Q: What surface does this 63-residue minibinder cover on its target, bile acid 7alpha-dehydratase from Clostridium scindens?

A: It covers a stretch of strands with neighboring loops and helices, where aromatic and aliphatic side chains lie among polar and charged ones. All structures and binding outcomes here are computed predictions, not experimental findings.

Q: The target sequence is: MTLEERVEALEKELQEMKDIEAIKELKGKYFRCLDGKMWDELETTLSPNIVTSYSNGKLVFHSPKEVTDYLKSSMPKEEISMHMGHTPEITIDSETTATGRWYLEDRLIFTDGKYKDVGINGGAFYTDKYEKIDGQWYILETGYVRIYEEHFMRDPKIHITMNMHK

The starting binder is: MPETWQDAMQALSENAAVMSDDELRAALARVAADPSMKELMEGMKDEDGDFDLEGARKFFGPR

The two are predicted to dock like this:
């Protein structure tokens, strides 16, 4: 192996490491925007070629705006949410494609409306596909399978004393 | 129709967003028939006492 060949191999490995870190930041941005209800910024994490399948492939979206409009309608201001992604397994499949698997831990609290005082906790496995367009990574495909989910009526002695969405 | 309220809850969590109105009503009614789930399920009814099907699709749908 020549010196030039070694440098090229190291540059490739370094780029793959950078891509993995960029994808971690991308997924973190997705969850932050979702929980912060930053719908326009959330849309920027999604590929224009996105195909998202939920409900075992029966609920499919074909644009970033379809995805964000759906999430916006199902996550109103009275719904506090925290989506925490953990322990990613990311594989760079090509210069422009990658796959990722994540644990999801989520918590939802309804502070008003028809579902007032309902809490939801759960866990899931995300399986994502990512693509790189013009040097930027996007979520190309995302979906999850639940590990468990619990619904409960919150104890009225437990008070929400701060809510960023009020 | 799911056999238990637990089966109905799982079906809702997996498929509520794409269930027909009849399927969704049946699943919601099965859950609501269990005394332990009654308080939760009352929040899913409108002022006429009927299930709010569109609201339920959003509540159980992807998040």
């Amino acid at each position: 192996m020549t010196l030039e060949e070694r440098v090229e191999a190291l540059e490739k490995e370094l780029q793959e490491m950078k891509d993995i870190e960029a994808i971690k930041e991308l997924k973190g941005k997705y969850f932050r925007c979702l929980d912060g209800k930053m719908w326009d910024e959330l849309e920027t994490t999604l590929s224009p070629n996105i195909v998202t399948s939920y409900s075992n492939g029966k609920l499919v979206f074909h644009s970033p705006k379809e995805v964000t409009d759906y999430l916006k309608s199902s996550m109103p201001k009275e719904e506090i949410s925290m989506h925490m992604g953990h322990t990613p397994e990311i594989t760079i499949d090509s210069e422009t494609t990658a796959t990722g698997r994540w644990y999801l831990e989520d918590r939802l609290i309804f502070t008003d409306g028809k579902y007032k005082d309902v809490g939801i906790n759960g866990g899931a496995f995300y399986t994502d596909k990512y693509e790189k367009i013009d040097g930027q990574w996007y979520i190309l495909e995302t979906g999850y399978v639940r590990i468990y989910e619990e619904h409960f009526m919150r104890d009225p002695k437990i008070h929400i004393t701060m809510n960023m969405h009020k | 129709m799911p056999e238990t309220w637990q089966d109905a809850m799982q079906a809702l969590s997996e498929n509520a967003a794409v269930m027909s109105d009849d399927e969704l009503r049946a699943a919601l009614a099965r859950v609501a028939a269990d005394p332990s789930m009654k308080e939760l399920m009352e929040g899913m009814k409108d002022e006429d006492g009927d299930f709010d099907l569109e609201g339920a699709r959003k509540f159980f749908g992807p998040r």

Binder Gly61, in the tail after helix 4, only grazes target Tyr70 and Tyr144. Does mutating glycine 61 to aspartate raise, lower or preserve binding?

A: It lowers predicted binding. The aspartate hydrogen-bonds to target Tyr70 and Ser74, but binder Lys58 loses contact with target Ser73 and Ser74. The new bonds may not repay that loss and the cost of stripping water from a carboxylate.

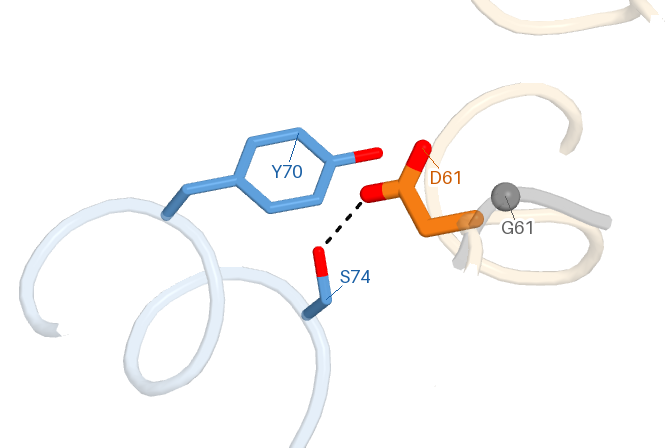
Glycine 61 to aspartate near target Tyr70 and Ser74, with the old residue gray, the new one orange and the target's residues blue. Dashes in these pictures mark polar contacts in a single prediction; a bond that most other predictions lack is treated as absent in the text.

Q: Binder Gly43, in helix 3, brushes target Lys114 and Tyr115. How does glycine 43 to tryptophan change affinity?

A: It probably lowers it, according to the predictions. The ring rests against target Tyr115, Val118 and Met153, but binder Met9, Ser13 and Glu39 lose their respective contacts with target His151, Glu149 and Met153. Accommodating the bulk may shift the binder.

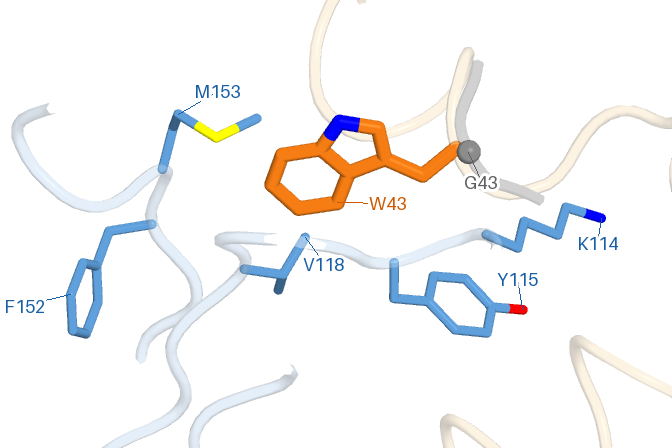
Glycine 43 to tryptophan, with target Lys114, Tyr115, Val118, Phe152 and Met153.

Q: Binder Glu14, in helix 1, makes a backbone hydrogen bond to target Ser55. Would binding suffer with glutamate 14 to glutamine?

A: No, it is predicted to hold steady. The bond survives, as expected of one made through the backbone. Binder Leu40 slips away from target Val118 and Met153, while binder Arg63 gains a hydrogen bond to the backbone of target Ser74. The mutation is not kept.

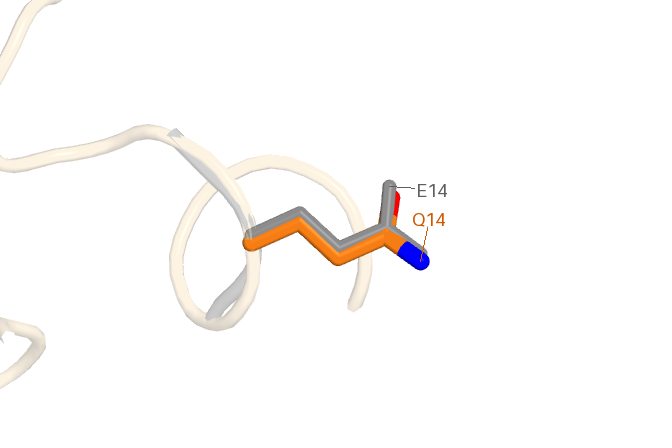
Glutamate 14 to glutamine, with no target residue close enough to be drawn.

Q: Next door, binder Asn15 lightly touches target Ser55, Asn56 and Lys58. How does asparagine 15 to histidine change binding?

A: It leaves modelled binding as is, and asparagine stays. The histidine settles against target Asn56, but binder Arg63 loses its salt bridge to target Glu79, among other shifts. Gains and losses may cancel.

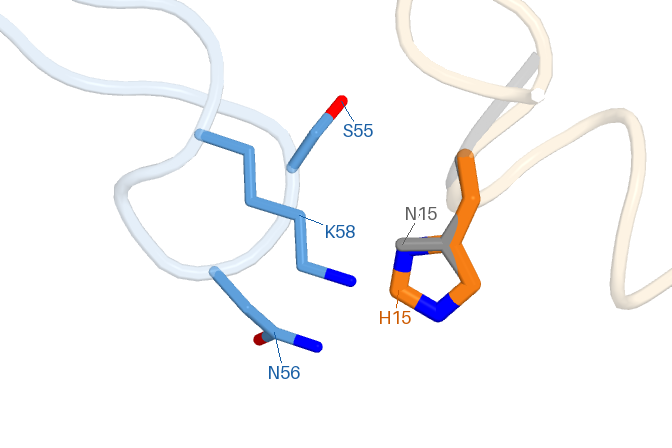
Asparagine 15 to histidine, with target Ser55, Asn56 and Lys58.

Q: The binder's own Lys58, in helix 4, lies against target Ser73 and Ser74. How does the lysine 58 to glutamine variant fare against the current lead?

A: It fares worse in the predictions. Glutamine keeps only the Ser74 contact. Binder Arg63 also loses its salt bridge and approaches the like charge of target Arg146. Lysine's reach or charge may help position this end of the binder.

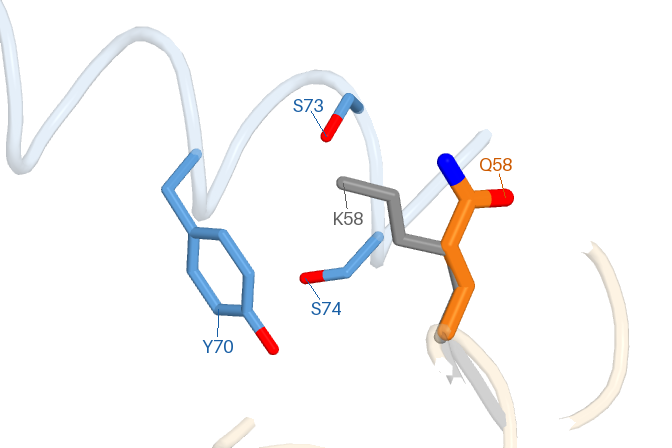
Lysine 58 to glutamine, with target Tyr70, Ser73 and Ser74.

Q: Binder Met9, in helix 1, leans on target His151. Where does methionine 9 to threonine land relative to the current lead?

A: Below it in predicted binding, so the starting design still leads. Threonine finds no lasting target contact, and the hydrogen bond from binder Ser13 to target Glu149 disappears. A short, branched side chain probably cannot span the gap that methionine fills.

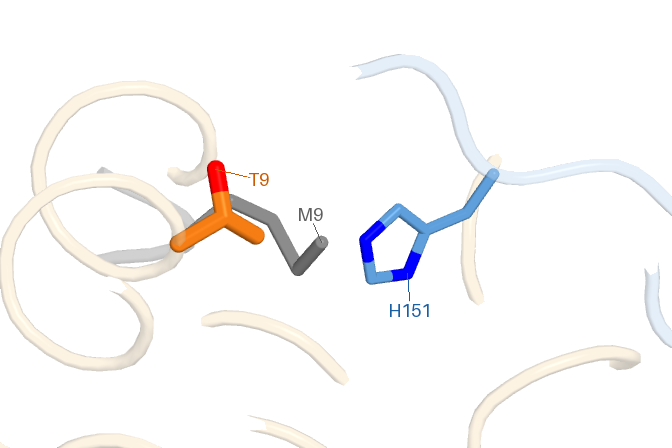
Methionine 9 to threonine, with target His151.

Q: Binder Met44, in helix 3, sits against target Tyr115. Does methionine 44 to glutamine raise, lower or preserve binding?

A: It raises predicted binding, and this variant becomes the current lead. Glutamine keeps the contact with Tyr115 and adds a hydrogen bond to it, while binder Leu40 reaches target Phe152. Tyrosine offers both a ring and polar atoms, which likely suits an amide of about methionine's length.

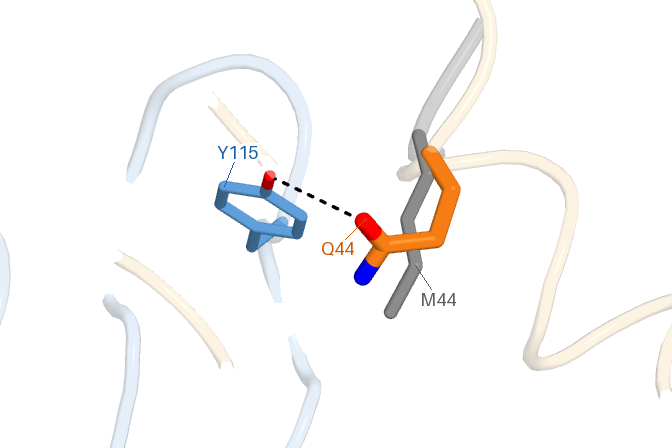
Methionine 44 to glutamine, with target Tyr115.

Q: Binder Ser20, in a loop, and Arg30, in helix 2, have no stable target contacts, while the binder's loop residue Lys45 skims target Lys114. How do serine 20 to proline, arginine 30 to valine and lysine 45 to arginine together change affinity?

A: They probably raise it slightly, as computed, and all three join Gln44 in the current lead. The contacts are essentially unchanged and do not explain the gain, and no single mutation can take the credit.

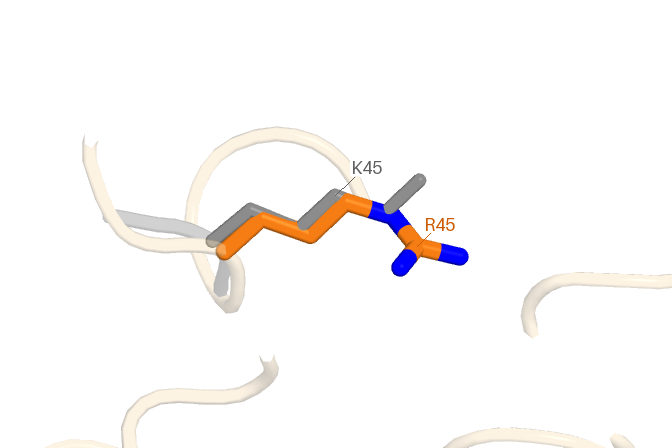
Lysine 45 to arginine, with no target residue near enough to be drawn.

Q: Binder Gly43 now makes a backbone hydrogen bond to target Lys114, and binder Lys58 still meets the two target serines. The binder's terminal Arg63 forms a salt bridge with target Glu79, touches Leu108 and makes backbone-mediated hydrogen bonds with Ser74, His83 and Tyr144. Would binding suffer with glycine 43 to leucine, lysine 58 to glutamine and arginine 63 to histidine?

A: Yes, predicted binding would suffer greatly. Leucine adds contacts with target Tyr115 and Met153, glutamine hardly reaches the serines, and histidine replaces the salt bridge with a hydrogen bond. Binder Met9 and Glu39 lose their contacts, as they do with tryptophan at 43. Crowding and lost positive charge may both contribute, but their shares cannot be separated.

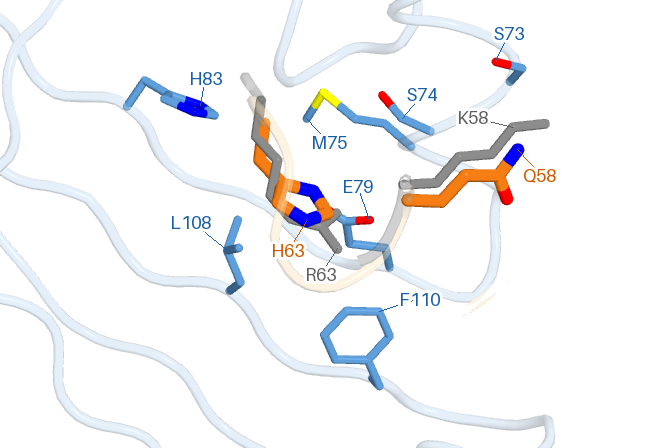
Arginine 63 to histidine and lysine 58 to glutamine, with target residues including Ser73, Ser74, Glu79 and Leu108.

Q: Binder Pro62 nestles among target Tyr54, Leu59 and Tyr70. Binder Met9 still meets target His151, and binder Gly61 grazes target Tyr70 and Tyr144. Briefly, how does combining methionine 9 to threonine, glycine 61 to isoleucine and proline 62 to valine change binding?

A: It erodes modelled binding. Threonine again loses His151, isoleucine contacts target Tyr54 and Tyr70, and valine moves to target Tyr144 and Arg146. Binder Arg63 lets go of target His83 and Leu108. The tail seems to rearrange, though the threonine, unfavorable alone, could account for the decline.

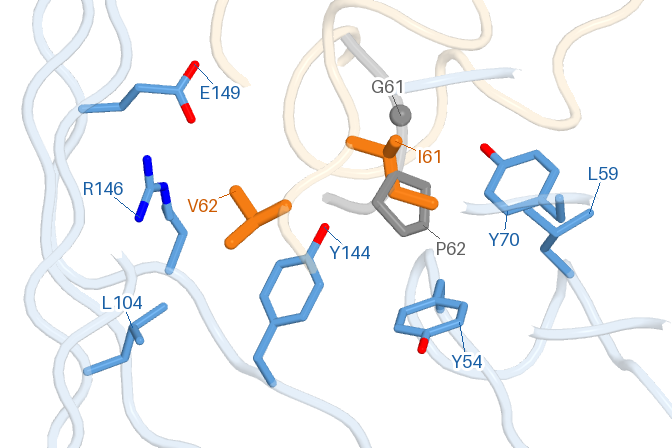
Proline 62 to valine and glycine 61 to isoleucine, with target residues including Tyr54, Tyr70, Tyr144 and Arg146.

Q: Binder Arg45 skims target Lys114, while binder Pro62 and Arg63 hold their usual partners around target Tyr70 and Glu79. How does a variant with arginine 45 to tyrosine, proline 62 to methionine and arginine 63 to lysine fare against the current lead?

A: It fares about equally in the predictions and is not adopted. Tyrosine stays peripheral, methionine lies against target Tyr54, Tyr70 and Tyr144, and lysine keeps the Glu79 salt bridge. Preserving a nonpolar residue followed by a positive one may be what the tail needs.

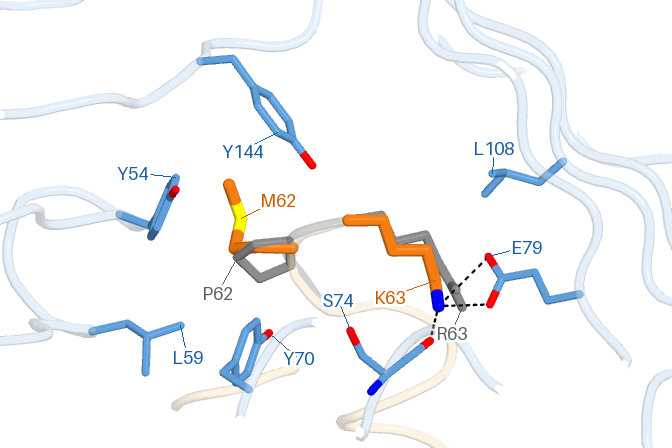
Arginine 63 to lysine and proline 62 to methionine, with target residues including Tyr54, Tyr70, Glu79 and Tyr144.

Q: Binder Phe59, in helix 4, is surrounded by target Phe110, Tyr115, Val118, Ile120 and His151. Where does phenylalanine 59 to tyrosine land relative to the current lead?

A: Slightly above it in predicted binding, so the mutation is carried forward. The ring keeps all those neighbors, and the residue gains a hydrogen bond to His151. The added hydroxyl probably suits this polar member of a largely hydrophobic pocket.

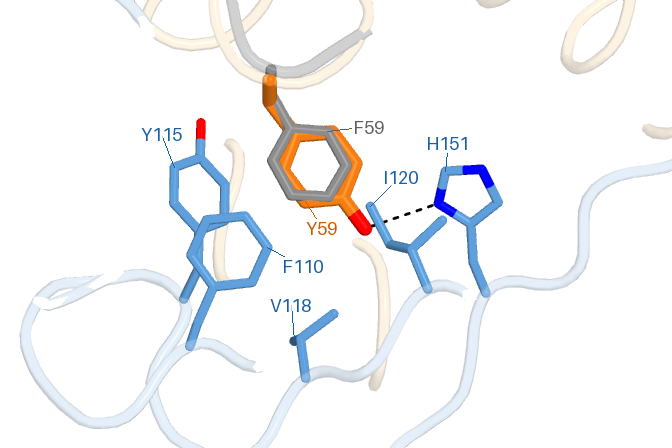
Phenylalanine 59 to tyrosine, with target Phe110, Tyr115, Val118, Ile120 and His151.

Q: Binder Ser13 hydrogen-bonds to target Glu149, while binder Arg45 and Arg57, the latter in helix 4, only brush target Lys114 and Tyr70, respectively. Do serine 13 to threonine, arginine 45 to tyrosine and arginine 57 to phenylalanine together raise, lower or preserve binding?

A: They preserve predicted binding, and the current lead stands. Threonine keeps the Glu149 bond, tyrosine makes a backbone hydrogen bond to Lys114, and phenylalanine rests on Tyr70. However, binder Gln44 loses its hydrogen bond to target Tyr115, which may offset the additions.

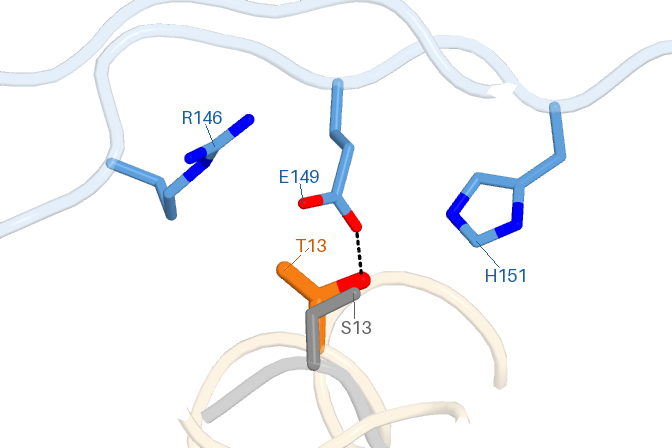
Serine 13 to threonine, with target Arg146, Glu149 and His151.

Q: Binder Gly61 still has only glancing contact with target Tyr70 and Tyr144. How does glycine 61 to methionine change affinity?

A: It probably leaves it unchanged, as modelled, so glycine stays. Methionine reaches target Phe61 and Tyr70, but binder Pro62 trades target Leu59 and Tyr70 for Tyr144. A larger residue appears to fit, suggesting that aspartate's problem is charge more than size.

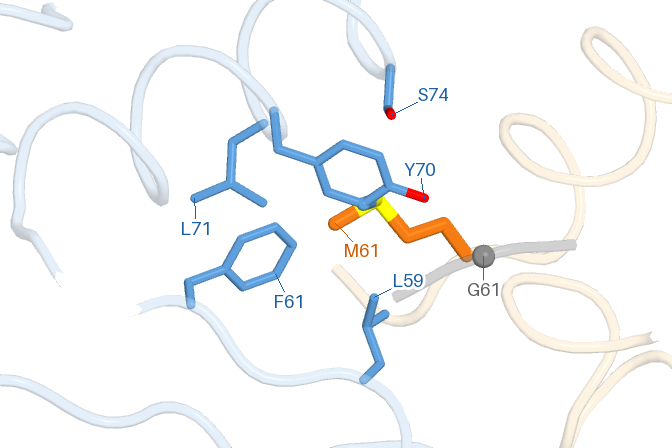
Glycine 61 to methionine, with target Leu59, Phe61, Tyr70, Leu71 and Ser74.

Q: Which design is best overall?

A: The one combining serine 20 to proline, arginine 30 to valine, methionine 44 to glutamine, lysine 45 to arginine and phenylalanine 59 to tyrosine. Its predicted binding is far better than the starting design's, with moderate confidence in the modelled interface.

Its sequence is: MPETWQDAMQALSENAAVMPDDELRAALAVVAADPSMKELMEGQRDEDGDFDLEGARKYFGPR

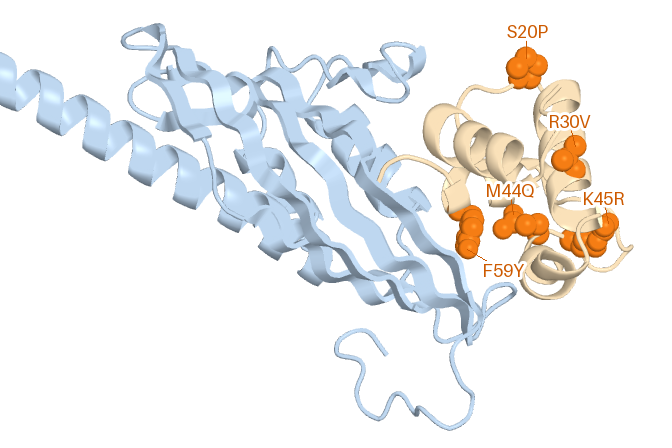
The final complex, with the target pale blue, the binder pale orange and the side chains that differ from the start as orange spheres.

Q: What does this target want from a binder?

A: The predictions favor adding hydrogen bonds while keeping existing packing: glutamine at binder position 44 against target Tyr115 and, more modestly, tyrosine at 59 in the pocket by target His151. They also favor methionine's reach at 9 and lysine at 58 beside target Ser73 and Ser74. In the tail, they support a nonpolar residue at 62 and a positive one at 63 for target Glu79, though that evidence comes from combined mutations.

They disfavor bulk at 43, aspartate at 61, threonine at 9 and glutamine at 58. Extra contacts tend to bring no predicted benefit when they displace those the binder already makes.